# Designing a minibinder for a 2'-5' RNA ligase family protein

A surface that mixes arginines and histidines with aromatic and aliphatic side chains poses a chemical problem: a binder must cover nonpolar groups without stranding charges away from water or a partner. The target here, a 2'-5' RNA ligase family protein from Microbacterium, presents such a surface to a 69-residue minibinder.

Target sequence: MSTNVESWVPGLGSRKDGGVISVEVLPDAATDALARAAWQRLIDAGLPSAGRHTGESNRPHITVAVRDSPDLDKLADLADLLPLTLRLGGVLLFPRSGQAVVSWQVIVTAPLAEFHRRVAAALGPADERYAHTAPDDWTPHVTMARRVRLADLGAAVEAIDLSPHVGEVTGLRIWNATSRTVTTLR

Starting binder sequence: SKRYGDYRYIIYNDRKEDYSYSADAYLLVVYDKDDRPIVAFRLNDDEVEYLNTLTAKEVIDMILEAKRR

The two are predicted to dock like this:
């Protein structure tokens, strides 16, 4: 079922047809709550947090693939592969230019790797800029904060206060950033 | 960054970051007087183009209204 997420910028409607989409899987309710609690602890510490993003579509998620204007018909059957065990490990950092993305690491189990491979096969090859989401290059994670200054990393890691966790991937959705539409597949 | 009153904002281009998995190419972040981030919005190309035609006051007023909703 597809749902248009209204733009917060008045006077701009949804774009017509196509666009850049993210295929996202969603954690179970307990894992979602842990991630949101970590987001809130970052906010309480005065640090960047994914929890500061506004909009009804903002929730803890794991990006599986990003594509420009893909054929989405083949994705519906892949929802039947869920649920899958979700193993979250430590803190994963993507540093660049004096800052980092701080995230909760997703451990790639064999079933999750197979699910990811099936999604990638259904969508075809990614554009160059999204090539790092390809099979064998994929570093799945739940984003905690973007643009955390390196000097603040200790505070950020302390604030998120996350430990290894086992839950489930239970949801599958498509986010179309161009049209601002969420399509729920599970 | 653009500023009005106690607030400023920056529109970041997330396409240039390593390991960015975001279909949204841009992120607008609002900072308070102490340079603490208080709210963020994911933006597409059309939204960035439009916001760049507005004054800082207009953008910040729009942000504060959206946050209140």
């Amino acid at each position: 079922m597809s749902t248009n997420v209204e733009s917060w910028v008045p006077g701009l409607g949804s774009r017509k047809d196509g666009g850049v989409i993210s295929v996202e899987v969603l954690p179970d309710a307990a894992t979602d709550a842990l991630a949101r609690a970590a987001w809130q602890r970052l906010i309480d510490a005065g640090l960047p947090s994914a929890g500061r993003h506004t909009g009804e579509s903002n929730r803890p998620h794991i990006t599986v693939a990003v594509r420009d204007s893909p054929d989405l018909d083949k994705l519906a059957d892949l929802a039947d592969l869920l649920p899958l065990t979700l193993r979250l490990g430590g803190v994963l950092l993507f540093p660049r230019s004096g800052q980092a993305v701080v995230s909760w690491q997703v451990i790639v189990t064999a079933p999750l790797a197979e699910f990811h491979r099936r999604v990638a096969a259904a969508l075809g090859p990614a554009d160059e800029r999204y090539a790092h989401t390809a099979p064998d290059d994929w570093t799945p994670h739940v984003t905690m904060a973007r643009r955390v200054r390196l000097a603040d990393l200790g505070a950020a890691v302390e604030a998120i206060d996350l430990s290894p966790h086992v839950g489930e991937v239970t949801g599958l959705r498509i986010w179309n950033a161009t049209s601002r539409t969420v399509t729920t597949l599970r | 960054s653009k500023r009005y009153g106690d607030y400023r904002y920056i529109i970041y281009n997330d396409r240039k970051e390593d390991y960015s998995y975001s279909a949204d190419a841009y992120l607008l972040v609002v900072y308070d007087k102490d340079d603490r981030p208080i709210v963020a919005f994911r933006l597409n190309d059309d939204e960035v183009e439009y916001l760049n035609t507005l004054t800082a006051k207009e953008v910040i007023d729009m942000i504060l209204e959206a946050k209140r909703r």

Nothing here is measured in a laboratory; all structures and effects on binding are computed. Each variant is made from the running best, initially the starting binder, and compared with it. Mutations always refer to binder residues.

## The binder's third strand and first helix

Q: What does Leu28→Met do?

A: It is predicted to destabilize the complex greatly and is not kept. Leu28, in the binder's third strand, only grazes target Trp8, and the methionine variant cannot be placed reliably on the target. So slight a contact does not explain the loss.

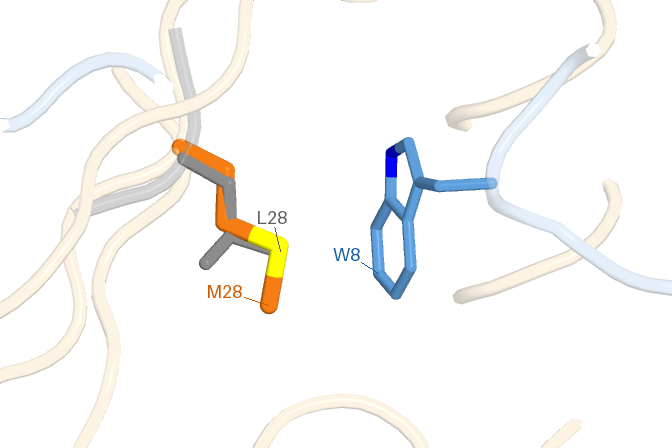
Leu28→Met near target Trp8, overlaid on the earlier design's pose, with the old side chain gray, the new one orange and target residues blue. These views use one predicted model apiece and draw its polar contacts as dashes; the discussion ignores those that don't recur across predictions.

Q: How does Glu47→Tyr fare in the first helix?

A: This mutation is predicted to be very harmful, so glutamate stays. Glu47 forms a salt bridge with target Arg180, hydrogen-bonds to Ser7 and rests against Val9 and Leu12. The variant's binding position is uncertain, but tyrosine cannot supply the charge pair, which may contribute.

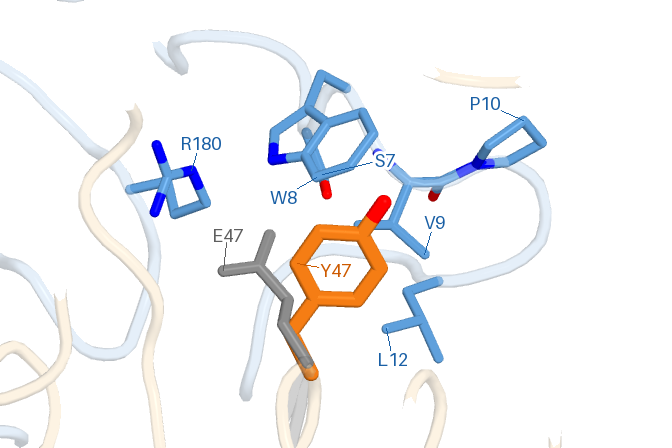
Glu47→Tyr overlaid on the earlier design's pose, with target Ser7, Trp8, Val9, Pro10, Leu12 and Arg180.

Q: What follows from Leu27→Glu in the third strand?

A: It is predicted to stabilize the complex greatly and becomes the running best. Leucine simply lies against target His53, whereas glutamate hydrogen-bonds to it and forms salt bridges with Arg146 and Arg147. Binder Asp14 also gains a bridge to target Arg146. A polar side chain appears better matched to these neighbors.

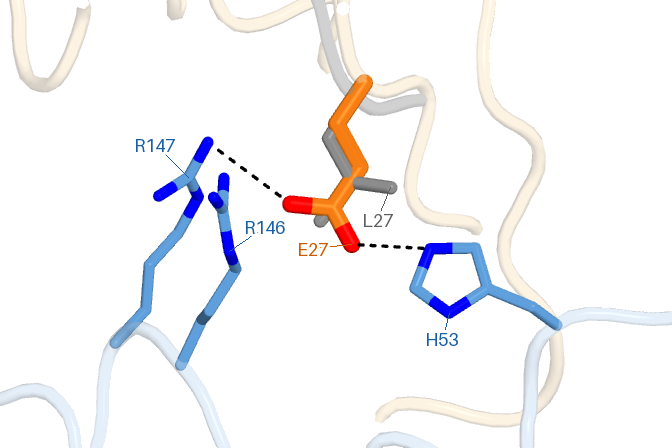
Leu27→Glu with target His53, Arg146 and Arg147.

## The binder's loops and second helix

Q: What happens when the loop mutations Asp24→Arg and Pro37→Tyr are combined?

A: The pair is predicted to be very harmful and is set aside. Asp24 hydrogen-bonds to target Trp175, touches Ala177 and pairs with Arg180, while arginine finds no lasting contact. Tyr37 preserves proline's contacts with target Pro48 and Arg52. This points toward position 24, although neither mutation is isolated.

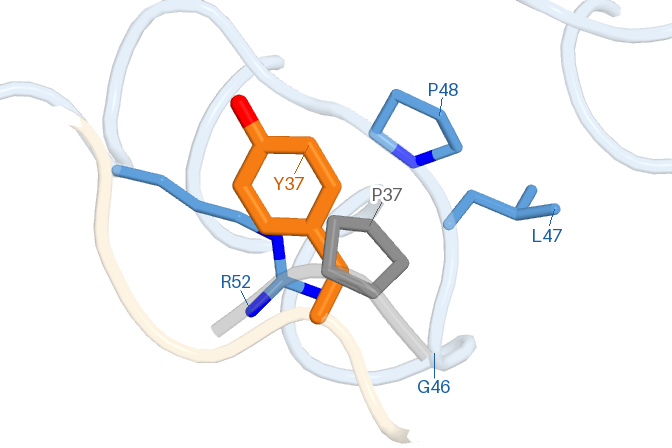
Pro37→Tyr with target Gly46, Leu47, Pro48 and Arg52.

Q: How does the loop mutation Asp14→Leu affect the complex?

A: It is predicted to be helpful and joins Glu27 in the running best. Aspartate's salt bridges to target Arg146 and Arg147 give way to a backbone hydrogen bond with Arg129, while binder Glu17 picks up a bridge to target Arg146. The benefit may come from a loop adjustment, since leucine's side chain gains no contact.

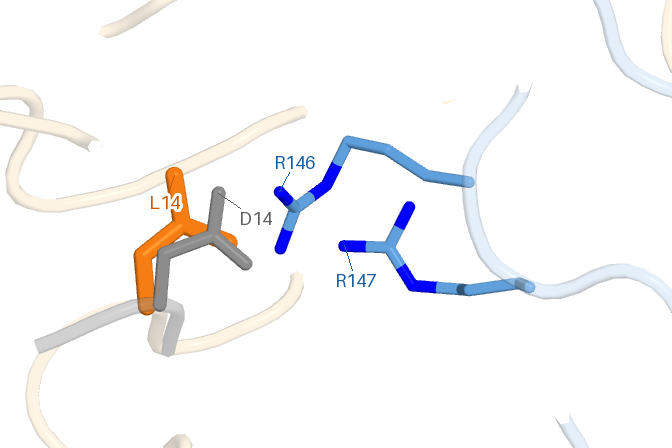
Asp14→Leu with target Arg146 and Arg147.

Q: What is the effect of Met62→Val in the second helix?

A: The exchange is predicted to be harmless, leaving the running best unchanged. Methionine sits against target Trp8 and Pro10, while the shorter valine only brushes Val9 and Pro10. Methionine's packing here seems dispensable.

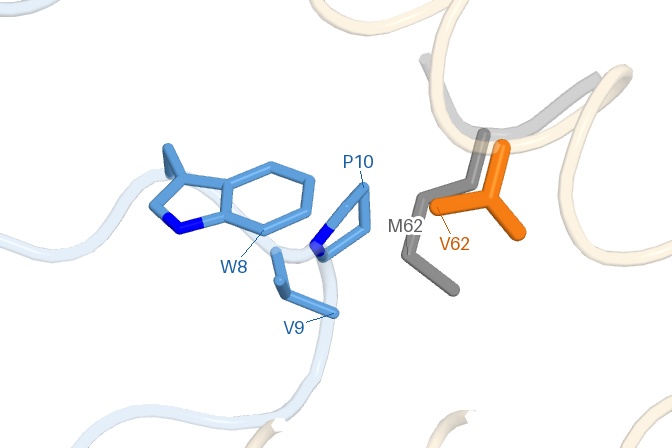
Met62→Val with target Trp8, Val9 and Pro10.

## Around target Arg52 and His53

Q: What does Val39→Tyr do in the fourth strand?

A: Tyrosine is predicted to destabilize the complex, so valine remains. Valine skims target Arg52 and Thr54, and tyrosine skims only Arg52. Elsewhere, binder Asp18 replaces Glu17 as a partner of target Arg146, and binder Tyr21 loses contact with target Phe94. The larger ring may shift the fit, but its own contacts give no clear cause.

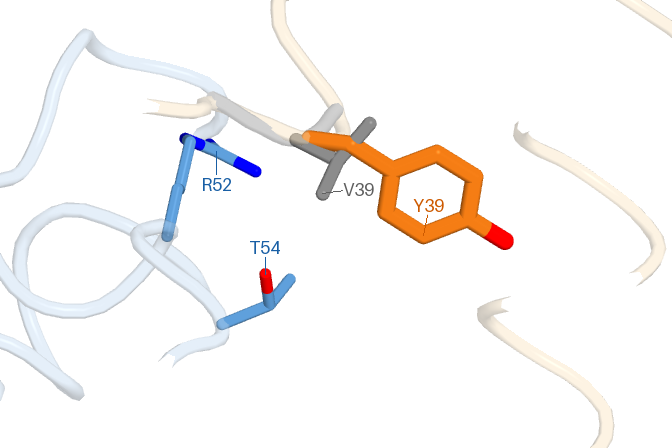
Val39→Tyr with target Arg52 and Thr54.

Q: How do Pro37→Asp and Arg42→Lys fare together?

A: They are predicted to be harmful and are dropped. Asp37 retains the backbone hydrogen bond to target Arg52 but loses proline's packing against Pro48. In the fourth strand, Lys42 keeps contact with target His53 and the backbone bond to Arg180, but lacks arginine's hydrogen bond to Ser57. Either loss could matter.

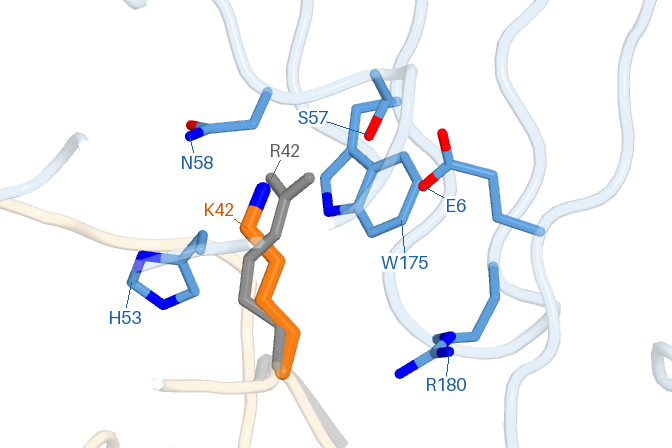
Arg42→Lys with target residues including His53, Ser57 and Arg180.

Q: What comes of Glu27→Gln?

A: Predicted stability is about the same, and the running best keeps glutamate. Glutamine gives up the salt bridges to target Arg146 and Arg147 but hydrogen-bonds to His53 and Arg147. Glutamate's advantage over leucine may therefore owe more to hydrogen bonding than to charge.

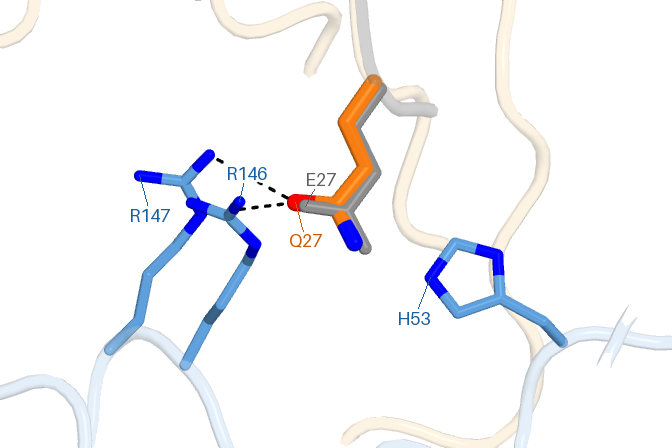
Glu27→Gln with target His53, Arg146 and Arg147.

## Around target Arg129, Arg147 and Trp175

Q: What does the charge reversal Arg15→Glu do?

A: It is predicted to be harmless but no improvement, so it is not adopted. Both side chains lie against target Arg129, and glutamate turns a like-charge encounter into a salt bridge. Water may screen charges at this loop, limiting their effect.

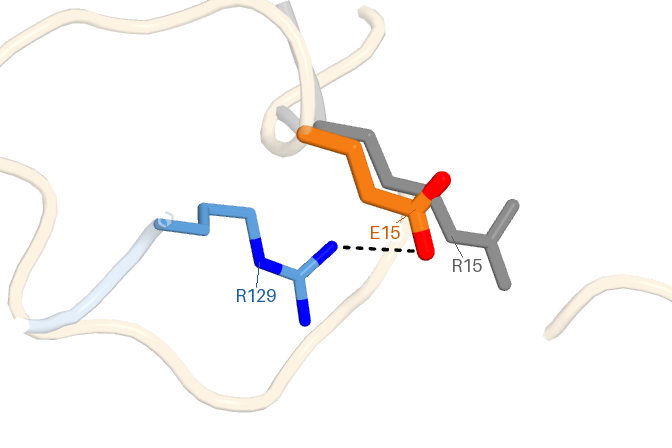
Arg15→Glu with target Arg129.

Q: How does Asp24→Glu fare?

A: This variant is predicted to destabilize the complex severely, and aspartate stays. Both acids hydrogen-bond to target Trp175, while packing moves from Ala177 to Trp175. That modest difference does not explain so large a loss, though the position may be sensitive to side-chain length.

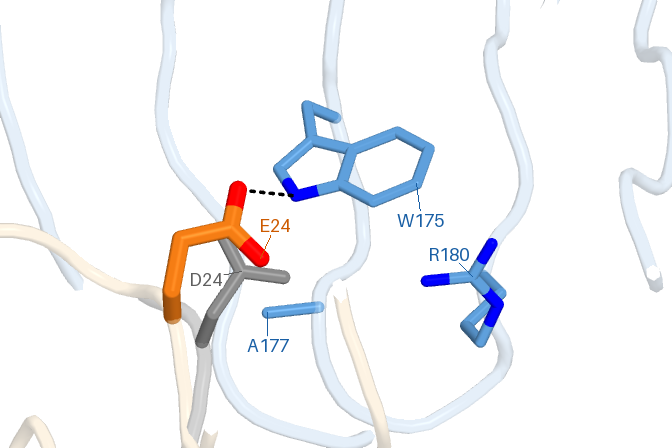
Asp24→Glu with target Trp175, Ala177 and Arg180.

Q: What happens when Tyr12→Arg accompanies Asp24→Glu?

A: The combination is predicted to be very harmful and is not kept. In the binder's second strand, Arg12 lies against target Arg147 as tyrosine does, but brings like charges together. Glu24 bonds to target Trp175 and touches both it and Ala177. Since Asp24→Glu alone carries a large predicted penalty, arginine's share is unknown.

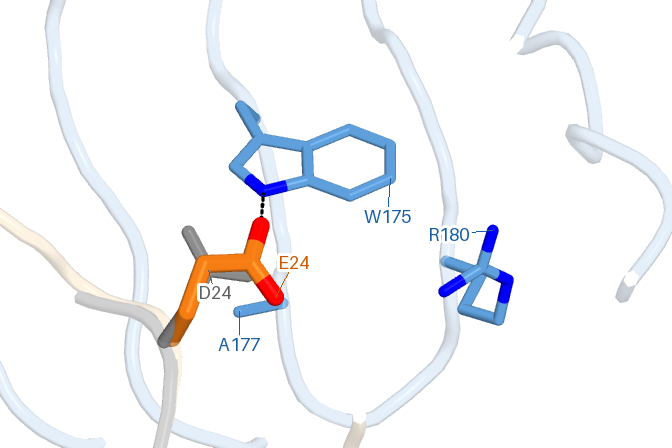
Asp24→Glu in the double variant, with target Trp175, Ala177 and Arg180.

Q: What is the effect of Val29→Ile in the third strand?

A: Isoleucine is predicted to be harmless, and the running best stands. It packs against target Arg147, which valine scarcely reaches, but the added contact apparently contributes little.

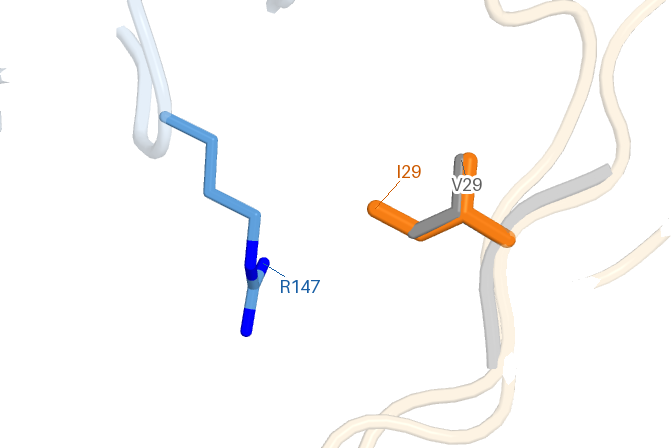
Val29→Ile with target Arg147.

## Around target Trp8, His53, Phe94 and Arg96

Q: What does Leu51→Lys do in the first helix?

A: A large destabilization is predicted, so leucine is retained. Both residues rest on target Trp8, but binder Glu47 loses its packing with target Val9, and binder Met62 with target Pro10. Placing a charge in these nonpolar surroundings is a plausible cost.

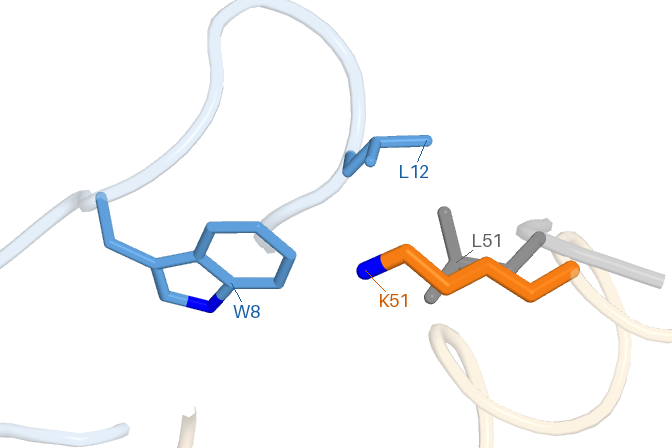
Leu51→Lys with target Trp8 and Leu12.

Q: How does the loop mutation Tyr19→Trp fare?

A: It is predicted to be neutral and is not carried forward. Tryptophan keeps tyrosine's packing with target His132 and also reaches Phe94, a contact that binder Tyr21 loses. The gain and loss may cancel.

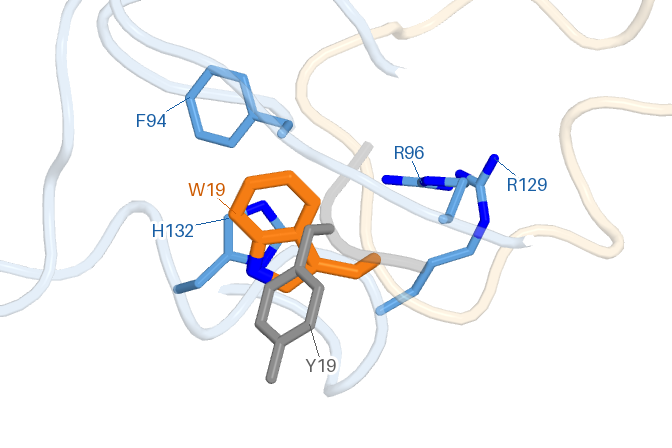
Tyr19→Trp with target Phe94, Arg96, Arg129 and His132.

Q: What follows from Phe41→Ala in the fourth strand?

A: Removing the ring is predicted to be harmless, and the running best is unchanged. Phenylalanine touches target Trp8 and Thr54, and alanine still touches Trp8. Binder Lys67 gains a hydrogen bond to the backbone of target Gly51, which may offset the lost packing.

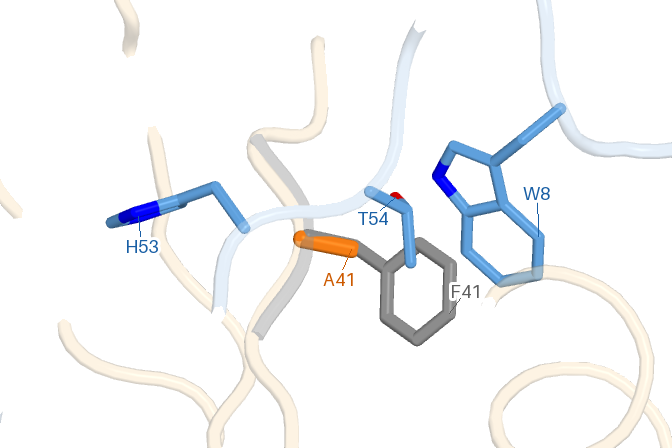
Phe41→Ala with target Trp8, His53 and Thr54.

Q: What do Asp18→Pro and Arg42→Phe do together?

A: They are predicted to stabilize the complex, and both enter the running best. Whereas Asp18 hardly reaches target Arg96, Pro18 packs against it and forms a backbone hydrogen bond. Phe42 keeps the packing with target His53 and the backbone bond to Arg180, losing the Ser57 hydrogen bond but removing a positive charge beside Arg180. A stiffer loop or reduced repulsion could help, but neither mutation is tested alone.

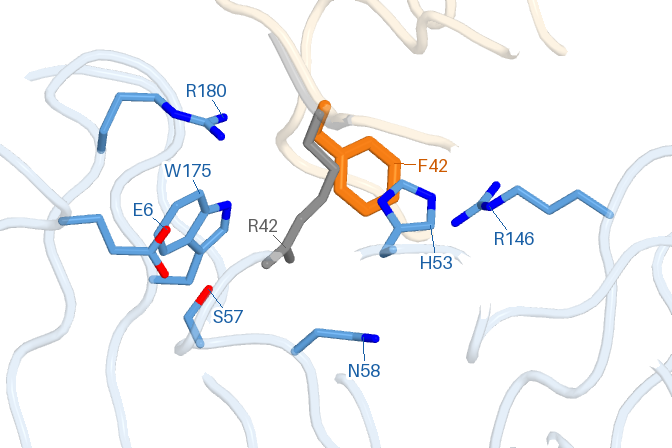
Arg42→Phe with target residues including His53, Ser57 and Arg180.

## The whole interface

The overall best design carries Asp14→Leu, Asp18→Pro, Leu27→Glu and Arg42→Phe. It is predicted to form a far more stable complex than the starting binder, with a confidently modelled interface.

Final binder sequence: SKRYGDYRYIIYNLRKEPYSYSADAYELVVYDKDDRPIVAFFLNDDEVEYLNTLTAKEVIDMILEAKRR

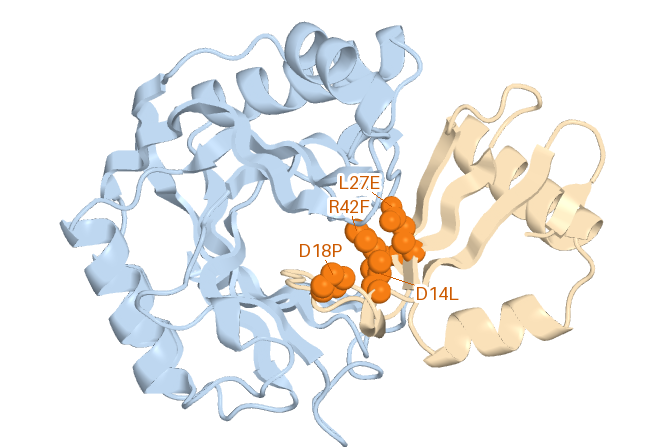
The final complex, with the target pale blue, the binder pale orange and side chains that differ from the start as orange spheres.

The predictions favor polar partners for the target's polar groups. These are glutamate or glutamine at binder position 27 facing target His53 and Arg147, the short aspartate at 24 facing target Trp175, and glutamate at 47 facing target Arg180. They also favor leucine at 14, and proline at 18 together with phenylalanine at 42.

Other modelled contacts involve positions that are never varied. Binder Tyr21 nestles among target Thr63, Phe94, His132, Trp138 and His141, and binder Glu17 pairs with target Arg146 and Arg147, suggesting roles for an aromatic ring and an acid. Binder Ala40 bonds backbone to backbone with target Arg52.

Binder positions 15, 19, 29, 41 and 62 tolerate the replacements tried, so an extra contact need not improve predicted binding. The predictions argue against glutamate at 24, methionine at 28, tyrosine at 39 or 47, lysine in place of the nonpolar leucine at 51, and both double mutations that replace Pro37.